# Design review: a minibinder against RelE

The target is the addiction module toxin RelE from Planctomycetota.

Target sequence: MSGYNIHEDNSSYERALKRLTKKYPHAGQDIKEECERIKHGSNIGNCIPGSGCKFHKLEVASSDLQRSKKNSFRVIFYSLEPKDLWLLFCYFKGEQQSVPLQDLWDMAKELNIKQ

Starting binder: NQQSSISAEEEEAFDREYDRKKARVERLRDEAERTGSAEANREYQRAMQRLSAFYFAFLRKVLRERLERRQREASSSSSSSQ

A model of the two together, with the target as the first chain:
Amino acid sequence: MSGYNIHEDNSSYERALKRLTKKYPHAGQDIKEECERIKHGSNIGNCIPGSGCKFHKLEVASSDLQRSKKNSFRVIFYSLEPKDLWLLFCYFKGEQQSVPLQDLWDMAKELNIKQ
Amino acid sequence: NQQSSISAEEEEAFDREYDRKKARVERLRDEAERTGSAEANREYQRAMQRLSAFYFAFLRKVLRERLERRQREASSSSSSSQ
């Protein structure tokens, strides 16, 4: 199935993006450009093991760094069926290990409270 | 655009310490890449882990306070309808 509705108004994502853009000023635009491709059927990234594929991790090339796999941002989506994705978190691959699964669930729980 | 559960002073203190830890991660990453040393890589990985733990401890505080505020508001509304 292709074409997703992408939701960006998440305080956890906004905080993460604010921090990322301090050093990488175009990170927000880089992520938005990838989100436009996703809305038109592009790959939403790899399922995070242990999540039942409720979380996906996508690598996004940085326009502020030399383009390479090691110089990518990672964006985490929370999947709400059938076609809704929530931008949950983002970080620079070289500065952050994997996000603990419990923290991802806590962020997603905040979204559910809003519903 | 922050929820008001965390003061501006607390946010600024967090930002300063986060930036300090991030700068250390960057230095250790550069050293690990330069040397290829297993020990340098372990120091880099530990620094990333510490930065991550620091960030998520703060985020958990923010999320907890927003949840508690909403629960208090819901309980107050429920009480007044009795």

Every structure and effect described here comes from comparing computational predictions, and none is measured.

## Trial 1: M48A

Predicted binding worsens with M48A. Met48, on the binder's second helix, lies against the target loop Glu95, Gln96 and Gln97. With alanine, the model cannot place the binder reliably, which suggests that this loop needs a longer side chain to rest against. The starting design remains the baseline.

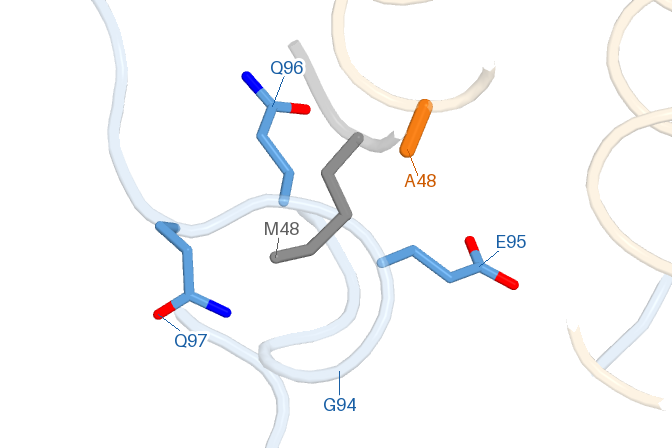
M48A beside target Gly94, Glu95, Gln96 and Gln97, with the old side chain in gray, the new one in orange and target residues in blue. These views use one predicted model apiece and draw its polar contacts as dashes; only those that persist from model to model count as bonds in the text.

## Trial 2: L59E

For mutation L59E, the predicted binding is greatly improved relative to the baseline. Leu59, in the second helix, touches the target's Met107. Glutamate instead hydrogen-bonds to target Ser12 and forms a salt bridge with target Arg15, while binder Arg70 gains a salt bridge to target Glu110. These polar partners probably offer more than the hydrophobic contact they replace. L59E joins the baseline.

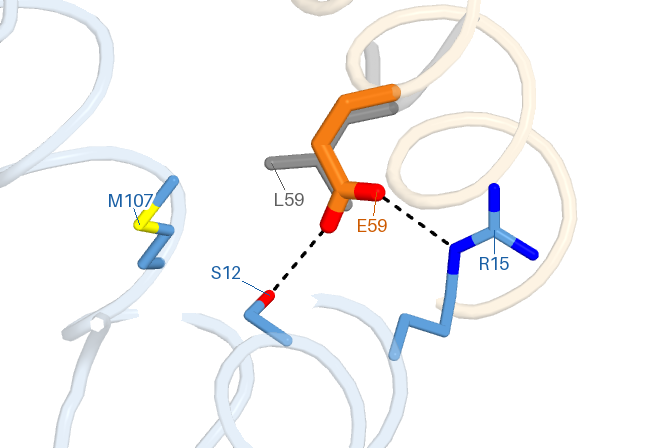
L59E with target Ser12, Arg15 and Met107.

## Trial 3: R29Q

The expected outcome of R29Q for target engagement is a loss. Arg29, on the binder's first helix, hydrogen-bonds to the target's Asn71 and leans against its Phe92. The shorter glutamine finds no stable partner, and binder Tyr44 also loses its hydrogen bond to the backbone of target Gly94. Arginine's reach appears to help secure this region, and it stays.

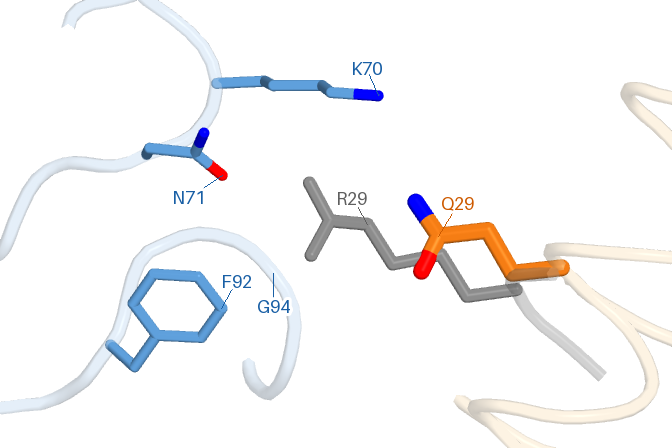
R29Q with target Lys70, Asn71, Phe92 and Gly94.

## Trial 4: E59F

Modelled binding worsens sharply with E59F. Phenylalanine returns to the target's Met107 but gives up the bonds to Ser12 and Arg15, and binder Arg29 and Val62 lose contacts too. Both hydrophobic residues tried here fall well short of glutamate, supporting the inference that its polar bonds are what matter. Glu59 stays.

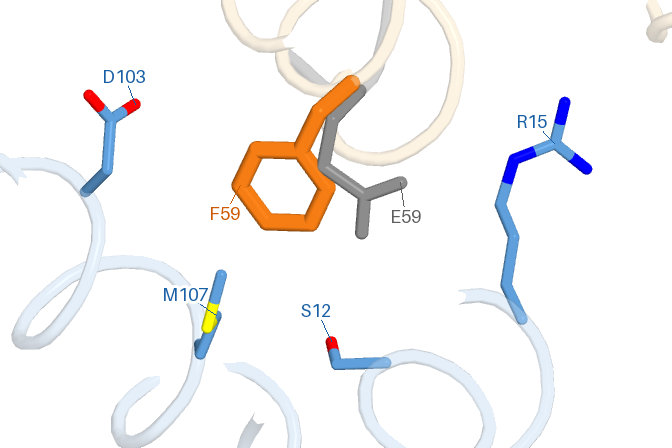
E59F with target Ser12, Arg15, Asp103 and Met107.

## Trial 5: Q45H

For Q45H, the computed binding is essentially unchanged. Gln45, in the second helix, hydrogen-bonds to the target's Gln97, which histidine only grazes. The salt bridge from binder Arg70 to target Glu110 also disappears. Neither interaction seems essential, and the mutation is not carried forward.

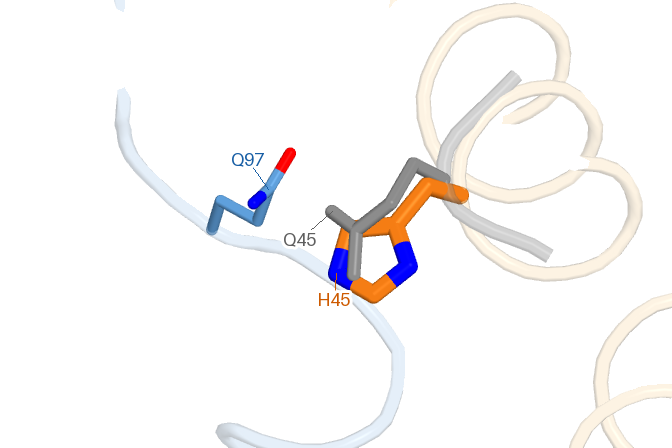
Q45H with target Gln97.

## Trial 6: E26R+R29Q+M48E

The predicted outcome of E26R+R29Q+M48E is a large loss. No reliable complex emerges, so only the old contacts can guide an explanation. Binder Glu26, in the first helix, pairs with the target's Lys23, which arginine would likely repel. Glu48 would put a negative charge beside target Glu95, and R29Q is already unfavorable alone. The trial cannot divide the blame, and all three are dropped.

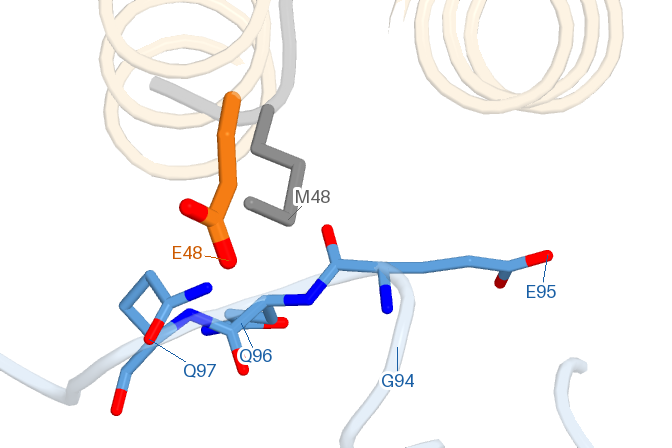
M48E with target Gly94, Glu95, Gln96 and Gln97.

## Trial 7: K22S

Predicted binding improves with K22S. Lys22, in the first helix, forms a salt bridge with the target's Glu95 but also lies against its positively charged Lys23. Serine hydrogen-bonds to both. Nearby, binder Tyr18 gains a hydrogen bond to Glu95, and binder Asp19 a salt bridge to target Arg19, although Arg29 lets go of target Asn71. A small, neutral side chain plausibly fits better between opposite charges. K22S joins the baseline.

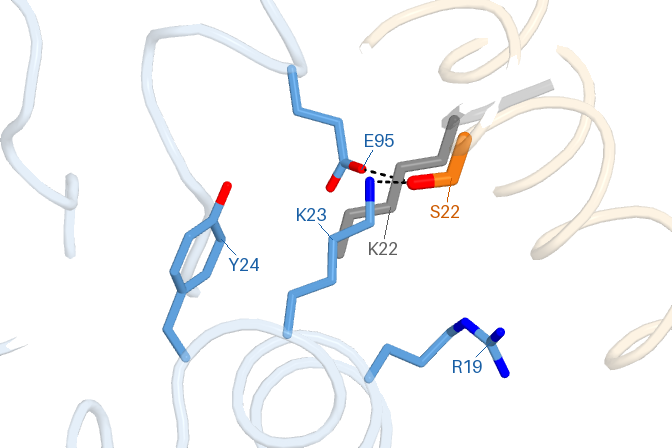
K22S with target Arg19, Lys23, Tyr24 and Glu95.

## Trial 8: S52Q

For S52Q, the modelled binding is about level with the baseline. Ser52, in the second helix, only brushes the target's Gln96 and Ser98. Glutamine rests against Gln96 and hydrogen-bonds to the Ser98 backbone. The added contacts bring no clear benefit, and the baseline keeps serine.

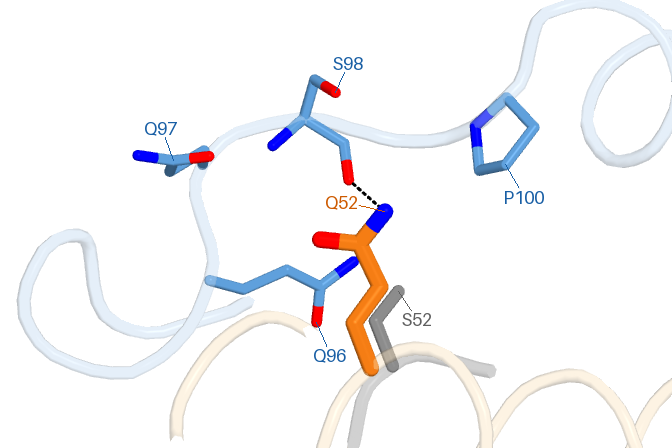
S52Q with target Gln96, Gln97, Ser98 and Pro100.

## Trial 9: M48Q+S52Q+F56L

The expected outcome of M48Q+S52Q+F56L is an improvement. Gln48 retains much of methionine's contact with the target loop and adds hydrogen bonds to Gln97 and the backbone of Lys93 and Gly94. Gln52 bonds to the backbone of target Gln97 and Ser98. One turn further along the helix, Leu56 touches only target Asp103, whereas phenylalanine also reaches Phe89, Val99, Pro100 and Met107.

Less bulk at position 56 may let the glutamines settle against the loop, but this trial isolates no single mutation. All three enter the baseline.

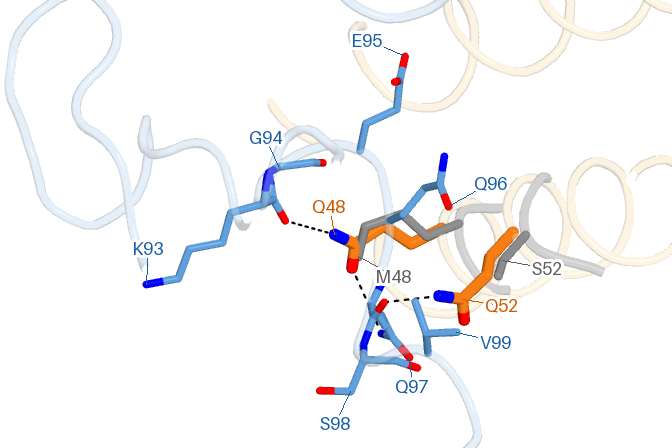
M48Q and S52Q with target Lys93, Gly94, Glu95, Gln96, Gln97, Ser98 and Val99.

## Trial 10: Q48M

Predicted binding holds with Q48M. Methionine gives up glutamine's hydrogen bonds and again lies along target Glu95, Gln96 and Gln97, while binder Gln45 replaces Gln49 as a partner for Gln97. The previous gain therefore does not appear to depend on M48Q, and either long, flexible side chain serves. The baseline keeps Gln48.

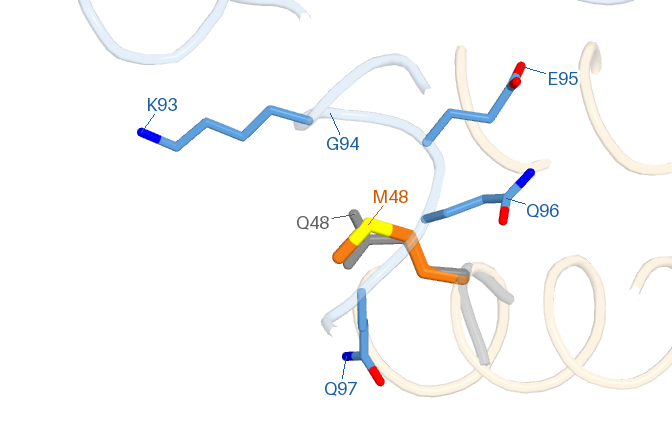
Q48M with target Lys93, Gly94, Glu95, Gln96 and Gln97.

## Trial 11: R70K

For R70K, the computed binding shows no clear change. Arg70, late in the second helix, rests against the target's Ile113, while lysine makes only a glancing contact with Glu110. This edge of the interface seems to accept either basic residue. Arg70 is retained.

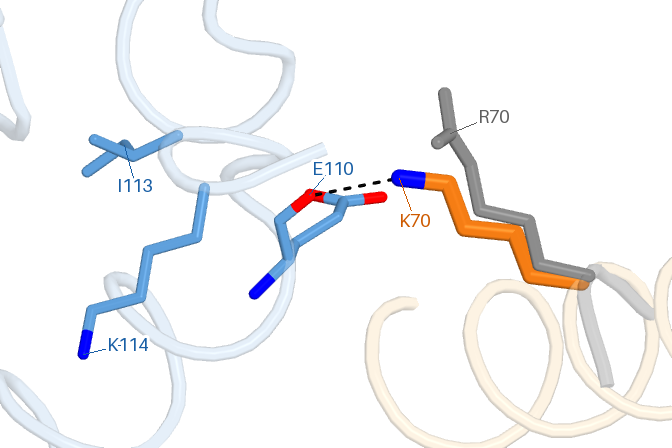
R70K with target Glu110, Ile113 and Lys114.

## Trial 12: R60E

The modelled outcome of R60E is a large loss. Arg60, in the second helix, forms a salt bridge with the target's Asp103, and with glutamate the binder has no dependable docked position. Reversing the charge probably turns attraction into repulsion, with target Asp106 also nearby. Arg60 stays.

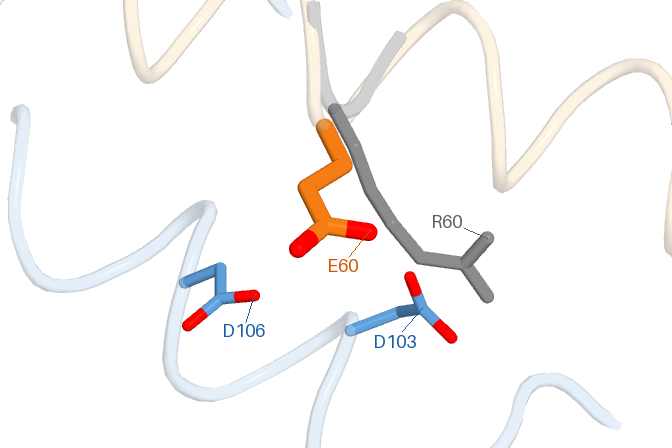
R60E, laid onto the earlier design's pose, with target Asp103 and Asp106.

## Trial 13: L63A

Predicted binding worsens with L63A. Leu63, in the second helix, fits against target Asp106, Met107 and Glu110, of which alanine contacts only Glu110. Binder Glu59 also loses its bond to target Ser12 and ends up near the like-charged Glu110. Leucine thus seems both to fill space and to keep its neighbors aligned. It is retained.

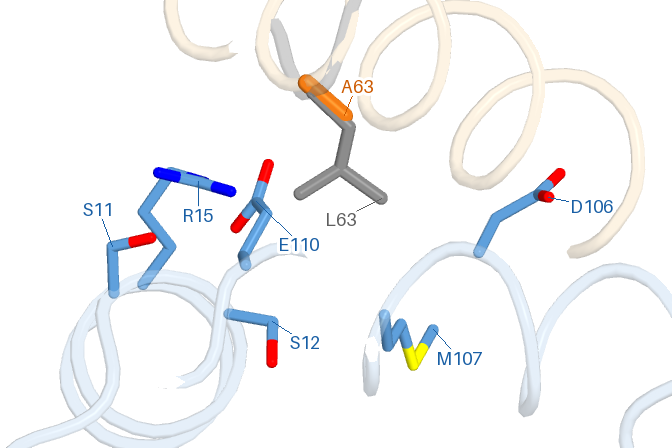
L63A with target Ser11, Ser12, Arg15, Asp106, Met107 and Glu110.

## Trial 14: L56Y

For L56Y, the expected binding is weaker than the baseline's. Tyrosine extends beyond target Asp103 to Phe89, Val99, Pro100 and Met107, and hydrogen-bonds to Gln96. However, binder Tyr18, Gln48 and Gln49 lose hydrogen bonds to target Gln96, the Lys93 backbone and Gln97, respectively. A ring here may disturb the fit along the loop, consistent with the earlier gain when phenylalanine is among the residues replaced. Leu56 stays.

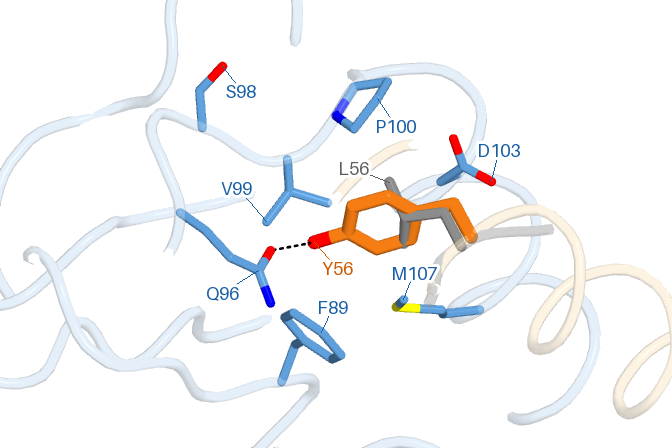
L56Y with target Phe89, Gln96, Ser98, Val99, Pro100, Asp103 and Met107.

## Trial 15: E33Y+L63F+R70K

The predicted outcome of E33Y+L63F+R70K is a loss. On the first helix, Tyr33 replaces glutamate's salt bridge to the target's Lys70 with simple packing. Phe63 leaves target Asp106 and Met107 for Lys109, Glu110 and Ile113, and the binder's Lys70 keeps the contact with Ile113. As with L63A, binder Glu59 loses target Ser12 and approaches Glu110.

R70K is neutral alone, so suspicion falls on the two aromatic substitutions, which cannot be separated here. None of the three is kept.

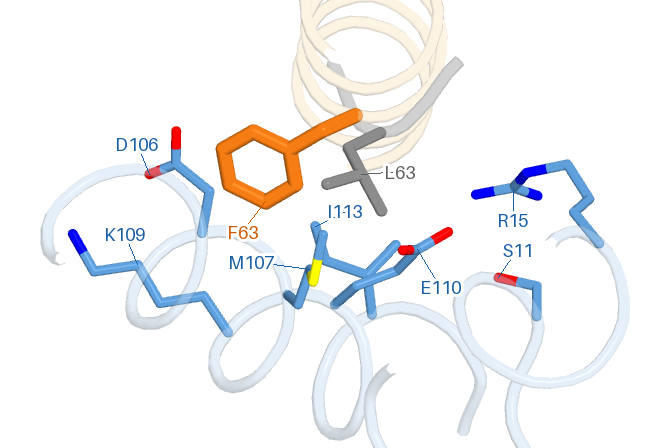
L63F with target Ser11, Arg15, Asp106, Met107, Lys109, Glu110 and Ile113.

## Trial 16: D15Y+Y18I+Q52W

Modelled binding worsens greatly with D15Y+Y18I+Q52W. On the first helix, Tyr15 trades a salt bridge with the target's Arg19 for packing and a hydrogen bond to the target's Arg15 backbone. Ile18 still touches Arg19 but lacks tyrosine's bonds to target Glu95 and Gln96. Trp52 spreads over the target surface around Phe89, Val99 and Met107 and bonds to Asp103, abandoning the loop backbone.

Binder Asp19 also loses its salt bridge to Arg19. The broader packing apparently cannot repay these polar losses, though no one mutation can be blamed. The baseline stands.

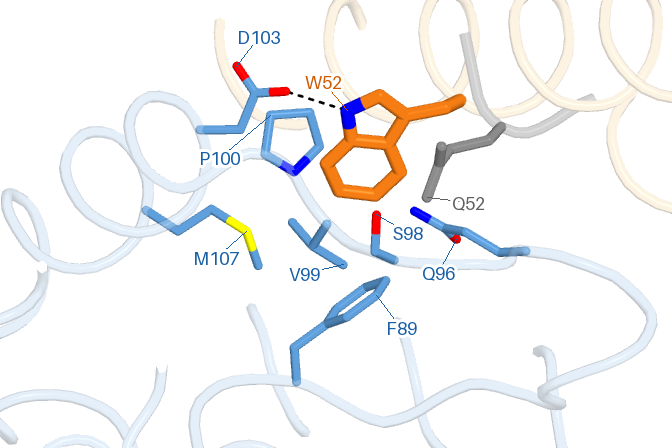
Q52W with target Phe89, Gln96, Ser98, Val99, Pro100, Asp103 and Met107.

## Trial 17: D15V

For D15V, the predicted binding is much weaker than the baseline's. Valine cannot replace the salt bridge from binder Asp15 to target Arg19, and the model no longer settles on a trustworthy complex. This points to the charge pair as an anchor, and its removal may also account for part of the previous loss. Asp15 stays.

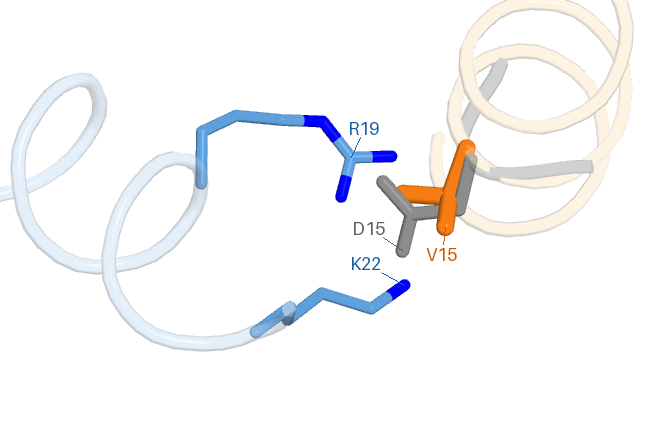
D15V, laid onto the earlier design's pose, with target Arg19 and Lys22.

## Trial 18: R66W

The computed outcome of R66W is a large loss. Arg66, in the second helix, links two target helices through a hydrogen bond to Ser11 and a salt bridge to Glu110, despite sitting near the target's positive Arg15. Tryptophan leaves the binder's placement uncertain, probably because a rigid, uncharged ring cannot reproduce that link. Arg66 stays.

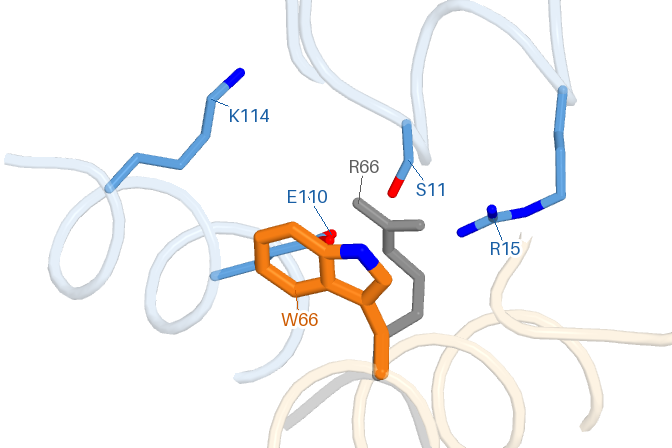
R66W, laid onto the earlier design's pose, with target Ser11, Arg15, Glu110 and Lys114.

## Trial 19: Q48L

Predicted binding worsens with Q48L. Leucine still touches target Glu95 and Gln97 but makes none of glutamine's hydrogen bonds, and binder Tyr18 and Tyr44 lose their bonds to target Gln96 and Gly94. Since methionine is tolerated, lost polarity is unlikely to be the whole explanation. Leucine's shorter, branched shape may follow the loop less well. Gln48 stays.

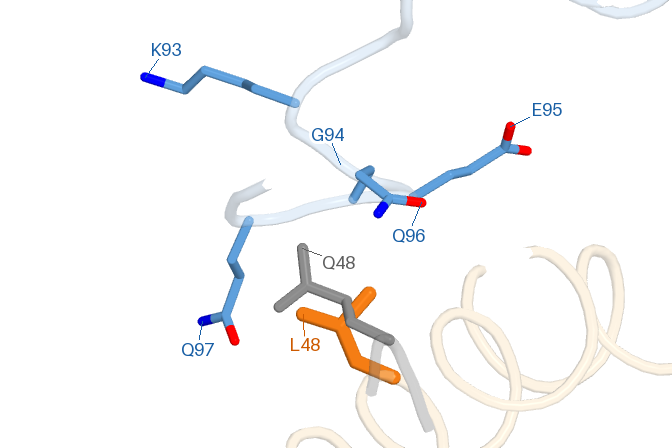
Q48L with target Lys93, Gly94, Glu95, Gln96 and Gln97.

## The final design

The best design comes from trial 9 and carries K22S+M48Q+S52Q+F56L+L59E. It is predicted to bind far better than the starting design, with a confidently modelled interface.

Final binder: NQQSSISAEEEEAFDREYDRKSARVERLRDEAERTGSAEANREYQRAQQRLQAFYLAFERKVLRERLERRQREASSSSSSSQ

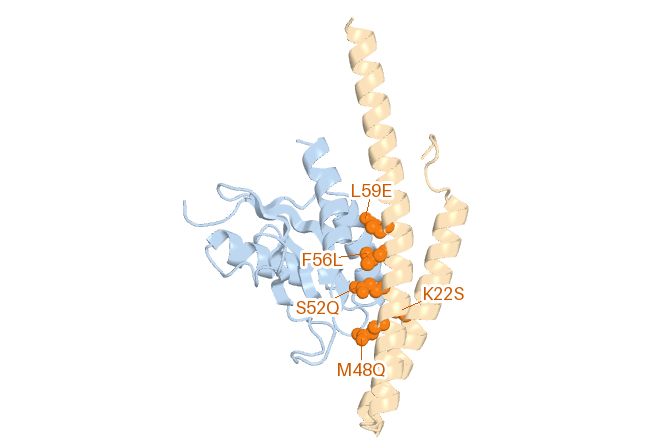
The whole final complex, with the target in pale blue, the binder in pale orange and side chains that differ from the start as orange spheres.

## What this target wants from a binder

The predictions favor matched charges above all. Binder positions 15 and 59 want acidic residues, facing target Arg19 and Arg15. Positions 60 and 66 want arginine, facing target Asp103 and Glu110. Replacing any of these with the hydrophobic or oppositely charged residues tried carries a large predicted cost.

Around the target loop from Lys93 to Ser98, the predictions favor shape and reach: arginine at binder position 29, a long, unbranched, neutral glutamine or methionine at 48, and a small serine at 22, between target Lys23 and Glu95. Leucine is the preferred size at 56 and 63. The modest changes tried at 45 and 70 are tolerated, as is either serine or glutamine at 52.

The predictions argue against trimming positions 48 and 63 to alanine and against adding aromatic bulk to cover more surface. Every trial that introduces phenylalanine, tyrosine or tryptophan is predicted to weaken binding, even where the new ring touches more of the target.